Mutating a minibinder against a Thermofilum polyprenyl synthetase family protein

The binder covers a surface of helices and loops on this Thermofilum protein, where aromatic side chains lie among charged ones. All structures and outcomes here come from computer prediction, so real binding may differ.

Target sequence: MSIYHVRAPPAYAGDTNINIPDSAEGGEAMLGSEPCILDELARLRSKLASYISSSLKSLFSGFSDEIWYMLHGGKMLRGAITLFVAEKFGCRDADALPIAFAVELMHASSLVYDDISDGAEIRRGRPSYWKKYGLDEAVVAPHVAMSTAISLIARHGGVEAVQESMAAWRMAAEGQLWDVRAKKGLEVREPYRRVAALKTGAVFAAACTLPLYPVGRHDVLTSAREFGLSLGTAYQVLDDIVDLARGMSDSGSSLILLRESGGDFLGYGLSLLKEELSKLRAQSSKMSGGFWELSVETLKVFASDAGGDIEERVRELLHEL

Starting binder: MSERERAYEKVLDELFEALEESDDDEEREKIKKAFFLLELLKDDREDLTEEEIREFVRSYLRE

Predicted structure:
Amino acid sequence: MSIYHVRAPPAYAGDTNINIPDSAEGGEAMLGSEPCILDELARLRSKLASYISSSLKSLFSGFSDEIWYMLHGGKMLRGAITLFVAEKFGCRDADALPIAFAVELMHASSLVYDDISDGAEIRRGRPSYWKKYGLDEAVVAPHVAMSTAISLIARHGGVEAVQESMAAWRMAAEGQLWDVRAKKGLEVREPYRRVAALKTGAVFAAACTLPLYPVGRHDVLTSAREFGLSLGTAYQVLDDIVDLARGMSDSGSSLILLRESGGDFLGYGLSLLKEELSKLRAQSSKMSGGFWELSVETLKVFASDAGGDIEERVRELLHEL
Amino acid sequence: MSERERAYEKVLDELFEALEESDDDEEREKIKKAFFLLELLKDDREDLTEEEIREFVRSYLRE
């Protein structure tokens, strides 16, 4: 079935005046010049959001509101990428949706902990989780989300998928530990690119590999893992560049980047981004059609949100490749 | 913040307040769903008017 030949799903077919966009008219910063990929992402994000909404109460019984609060305001990019991989390799919705949800639960859990360690009181214009519910609940609630995510992964992907996801979770936690140590002025024994890959790349890697387990496509696991790792690393590089351009960053990874750059964080950061883009292009060719375009269009959208010199420099880099 | 971005935030705030005030399980589930989908629509369609945004929400609250 063509990914553009979607029978109008019931989840949003009730709004005859406004449709979830699948056209070139998308106005979101992640929507670049290739309407097909951006329309696919919009459809997949809506599909995932509908699944999550219908699943919260059954999966989290007495705490569905709290888990909803962890998830609200999220763009669901990682889970949408999971669904994109699932469609390319024939993973059915019965397995793909719970797995994509598990990826989003992992991400949302990490953000709760990040906000604690950063003292962030606001996330997406509303109180952060720890600010709304208190620190005591915020250190516990991610265990609810993560144990459910592991259960979903085990049920739909099996033991190897659990091993993949828990390795990714460990890597993400290690990356965040280096980030915290850098903020405290303590020794960081990893180069910046490694910290970015751990902190952010690892969960993107899992987003790409996990849907392959229900369909047994072990032949592309390495390429999918490397693709996701590089995509997440590229995102973290851009995020740190943006933070630095807007003033002194409190984030530890941006401090590591600044130090390694010798002050030229934009030039150095763009050189790292170029290296990750080369990897993305190489791994995309080993997977299926659309993965290079996915990388380009999502990074363009992020660059557009940054604006200014950063947007111009990133667009030039993407044009060269 | 653009005028249309402000319209989205206004309706999102109203949904959040409605969720906090509701004690009906079915209504709460519809509000949670409408919130998620509106957040995603904001990322995709900055060209919609406040009236169009509100109609989008109403369709899911009537489900």

The starting binder, our first running best, rests its first two helices on the target. Its F16, L19, F35 and F36 gather around target W68, while its acidic side chains meet target lysines and arginines. Every mutation is in the binder.

1. Q: Do D13T and L41V impair predicted binding?

A: Yes, it is impaired. In helix 1, T13 keeps only a hydrogen bond to target R126, where D13 forms a salt bridge. In helix 2, V41 gives up a faint touch on target I18. The lost charge pairing may contribute.

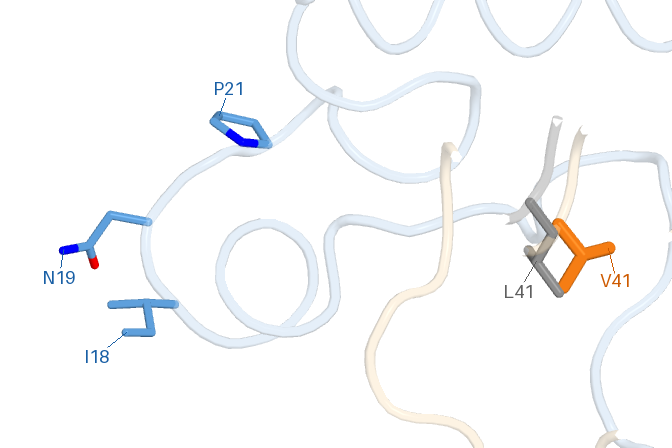
L41V near target I18, N19 and P21, with the old side chain gray, the new one orange and target residues blue. Only one of the repeated predictions is pictured each time, with dashes for its possible hydrogen bonds; the text goes by what most predictions agree on, which may be fewer bonds.

2. Q: True or false: with D25A, E29K and E39R, predicted binding falls below the running best.

A: True, it is expected to bind less well. A25 drops the salt bridge to target K57, and K29 settles against target S54. R39 moves from target G73 to R124, hydrogen bonding to its backbone but bringing two positive charges together, a plausible cost.

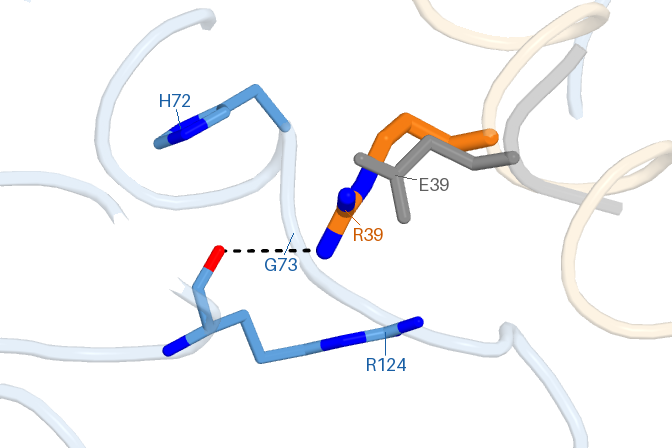
E39R with target H72, G73 and R124.

3. Q: Do L37G, D43K and F56W do anything to predicted binding?

A: Yes, they weaken it greatly, and no reliable pose emerges. In the running best, L37 lies against target S46, D43 pairs with target R45 and K75, and F56 has no stable target contact. Lysine may be repelled there, and glycine may loosen helix 2.

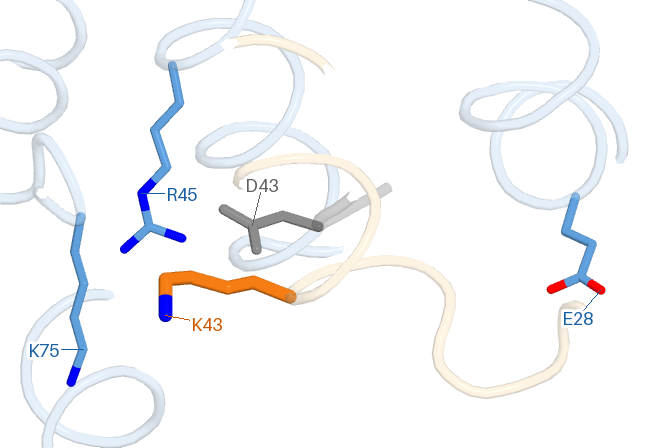
D43K with target E28, R45 and K75.

4. Q: Predicted gain, loss or no change from D44N and E46D?

A: Loss. Uncharged N44 gives up the salt bridge to target R45 and only grazes target A42. Loop position 46 has no lasting target contact either way. The binder shifts, and its L40 leaves target K75 for S46; which change matters is unclear.

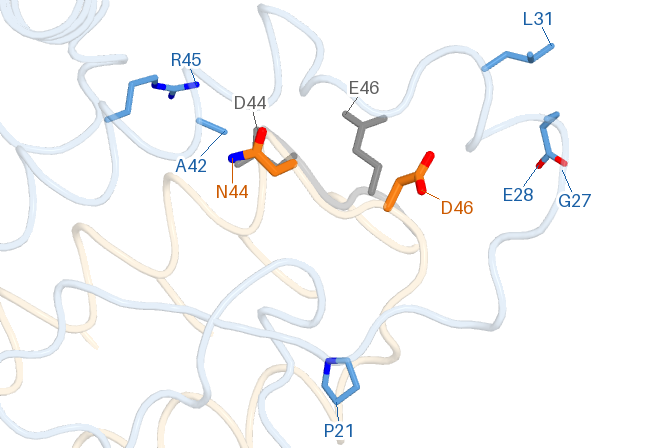
D44N and E46D with target residues including A42 and R45.

5. Q: Any predicted binding penalty from I53Q, F56Y and Y60T?

A: Yes, a large one, with no trustworthy pose. These helix 3 positions hardly meet the target in the running best, where only Y60 brushes target A11. More polar side chains might disturb the binder's own core, but the contacts offer no explanation.

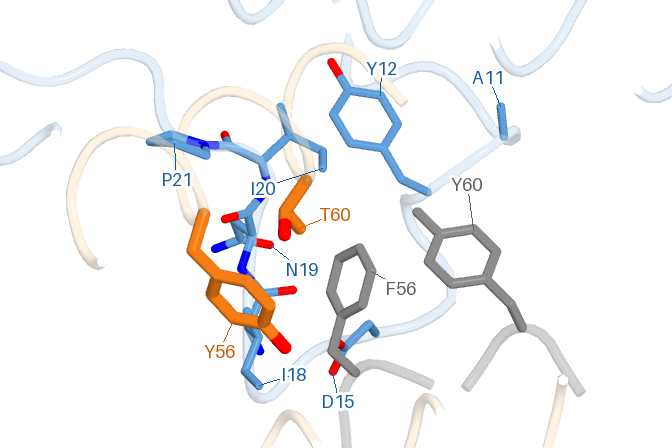
F56Y and Y60T, laid onto the earlier design's pose, near target A11, Y12, I18 and I20.

6. Q: Does predicted binding get worse or better with D25E, D43T and D44S?

A: Worse, most likely. E25 preserves the salt bridge to target K57, but T43 and S44 surrender those to target R45 and K75. Removing both neighboring acids may leave this positive patch poorly matched.

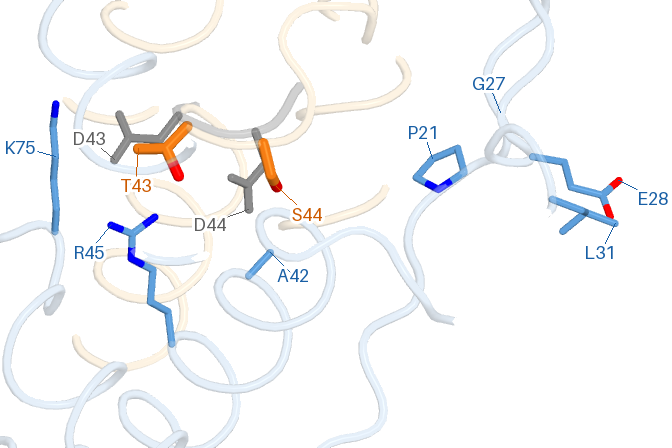
D43T and D44S with target residues including A42, R45 and K75.

7. Q: Do F35Y and L37H impair predicted binding?

A: No, they improve it. Y35 stays against target W68 and H72 and now hydrogen bonds to target R126. Where L37 meets only target S46, H37 also reaches A49 and hydrogen bonds to S50. Both rings seem to suit partly polar surroundings by combining packing with hydrogen bonding. This mutant becomes the running best.

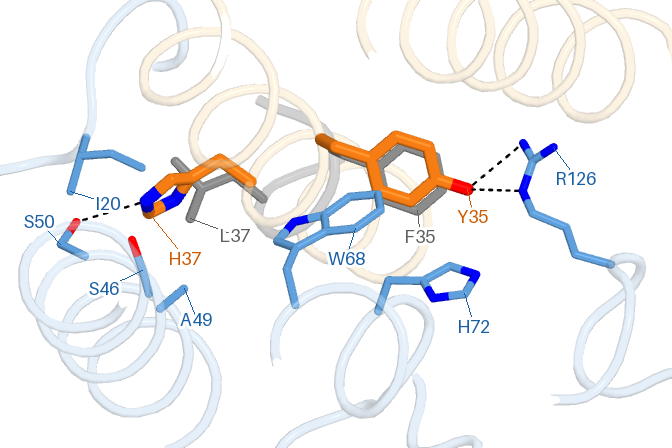
F35Y and L37H with target S46, A49, S50, W68, H72 and R126.

8. Q: True or false: with D13Y, D25Y and Y60W, predicted binding falls below the running best.

A: True, and by a wide margin. Y13 merely skims target R126 and Y25 leans on target K57, so both salt bridges disappear. Position 60 finds no stable partner before or after. Aromatic bulk appears a poor substitute for these charge pairs.

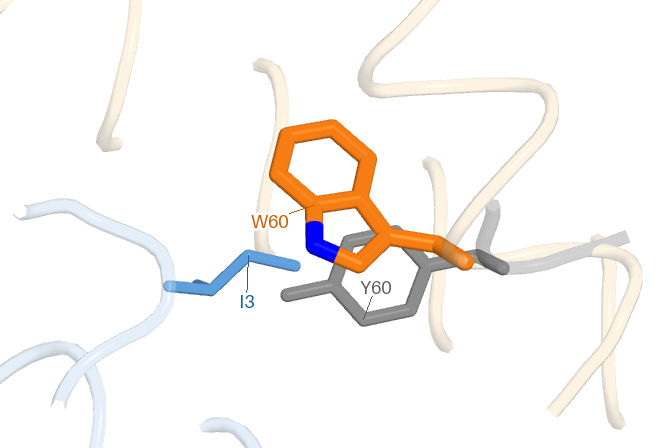
Y60W near target I3, with the old binder laid onto the new pose.

9. Q: Do D43E and R45Y do anything to predicted binding?

A: Not really, they are about neutral. The longer E43 keeps the salt bridge to target K75, loses the one to target R45 and nears the like-charged target D305. In the binder's loop, position 45 exchanges target Y12 for A8. The running best stands.

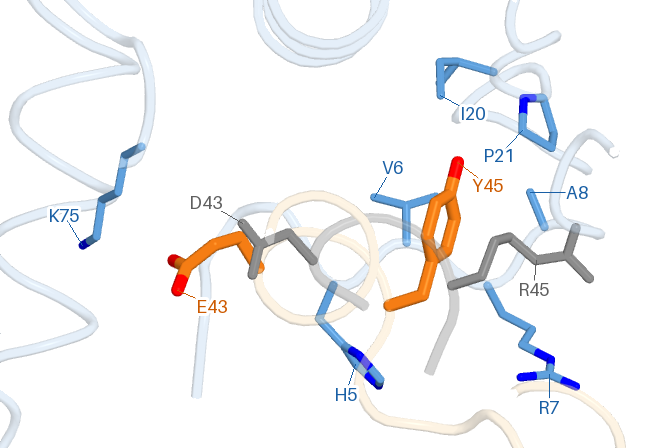
D43E and R45Y with target residues including A8 and K75.

10. Q: Predicted gain, loss or no change from F36L and I53M?

A: Gain. The smaller L36 keeps target W68, H72 and M76 while releasing I52, S53 and L71. Position 53 stays off the target. As the binder shifts, its Y35 packs against target R126 and its R45 pairs with target D305. Leucine may let the helix seat better, though M53 could act from within. Both mutations are carried forward.

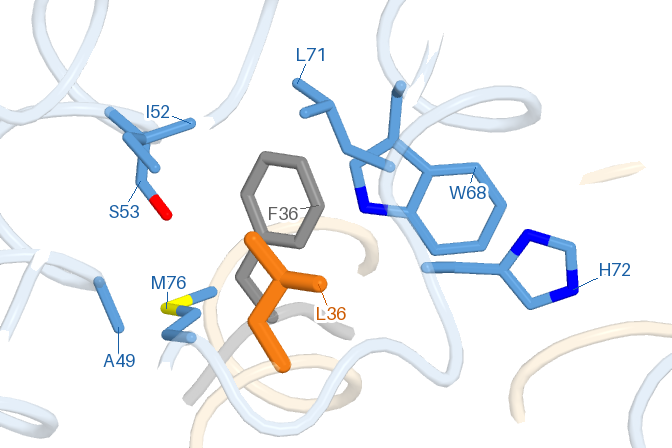
F36L with target I52, S53, W68, L71, H72 and M76.

11. Q: Any predicted binding penalty from E29D and D43Y?

A: None to speak of, and no bonus either. D29 gains a salt bridge to target K57 and escapes the like charge of target D65. Y43 still lies against target K75 but loses the salt bridges to it and target R45. The effects may cancel, and neither mutation is kept.

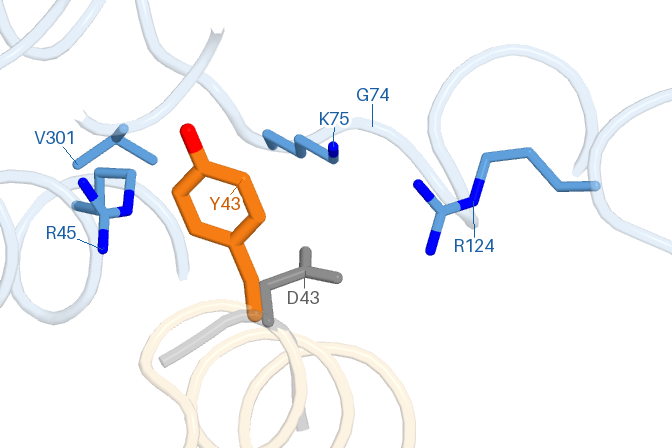
D43Y with target residues including R45 and K75.

12. Q: Does predicted binding get worse or better with D44Q, S59L and Y60V?

A: Better, most likely. Q44 trades the salt bridge to target R45 for packing against target A42, so that bridge looks dispensable. In helix 3, L59 reaches target I18, where serine has no stable contact, and V60 rests on target Y12, which Y60 only brushes. These nonpolar side chains plausibly suit the target's N-terminal loop, whose Y12 and D15 now also meet binder H37 and K33, respectively. This mutant becomes the running best.

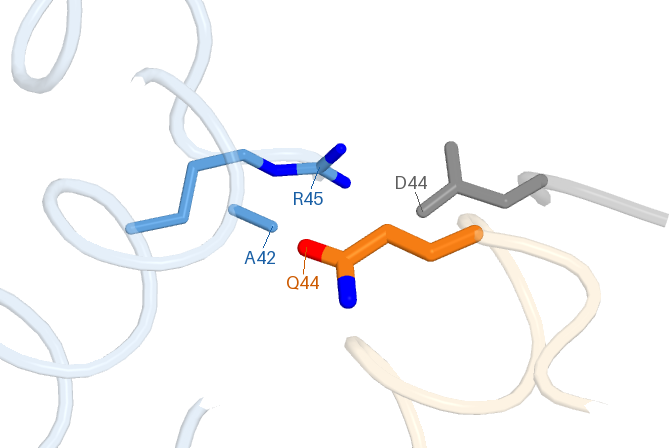
D44Q with target A42 and R45.

13. Q: Do K33L and E46K impair predicted binding?

A: Yes, severely. L33 keeps target S53 and adds target I18, but cannot form the salt bridge to target D15. K46 loses a slight touch on target P10. Binder H37 and F56 both leave target Y12, suggesting a loosened hold on the N-terminal loop.

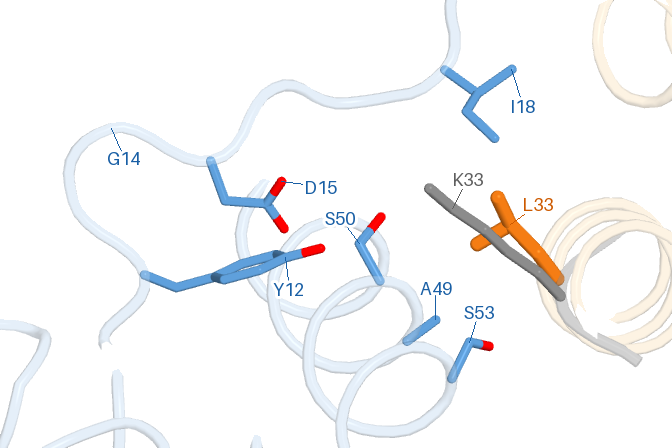
K33L with target Y12, D15, I18 and S53.

14. Q: True or false: with E46P and F56L, predicted binding falls below the running best.

A: True, it is expected to bind less well. P46 no longer grazes target P10, and L56 meets target I18 in place of the Y12 and I20 that F56 covers. Binder H37 also leaves target Y12, and binder D43 loses target R45. The aromatic ring may fit better, though proline could also reshape the binder's loop.

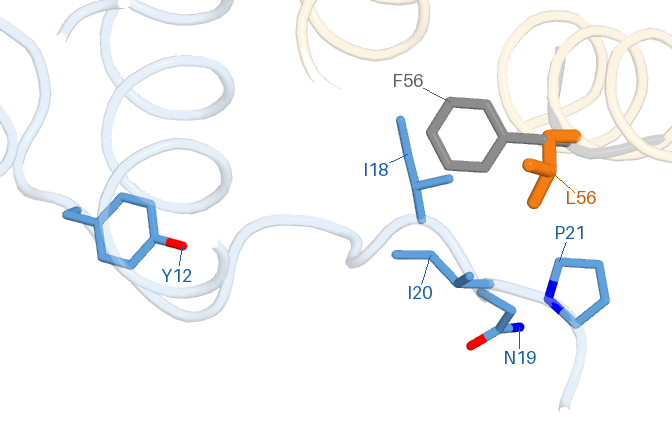
F56L with target Y12, I18 and I20.

The best design overall is mutant 12, carrying F35Y, F36L, L37H, D44Q, I53M, S59L and Y60V. It is predicted to bind far better than the start, with a confidently modelled interface.

Final binder: MSERERAYEKVLDELFEALEESDDDEEREKIKKAYLHLELLKDQREDLTEEEMREFVRLVLRE

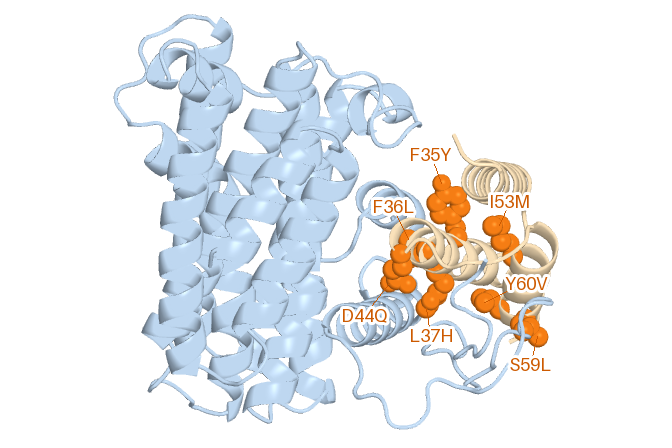
The final complex, with the target pale blue, the binder pale orange and side chains that differ from the start as orange spheres.

What does this target want? Since mutations come in groups, single preferences remain inferences. The predictions favor a nonpolar center around target W68, supplied by binder F16, L19, Y35 and L36, with hydrogen-bonding rings at 35 and 37 for target R126 and S50. They also favor binder F56, L59 and V60 against target Y12, I18 and I20.

Around the edge, they favor matched charges: acids at binder 13 and 25 for target R126 and K57, and lysine at 33 for target D15. Binder 43 suits an acid facing target R45 and K75, although tyrosine is tolerated alongside D29, and 44 can be glutamine. They disfavor positive charges at 39 or 43, glycine at 37, small neutral residues at both 43 and 44, and a more polar helix 3.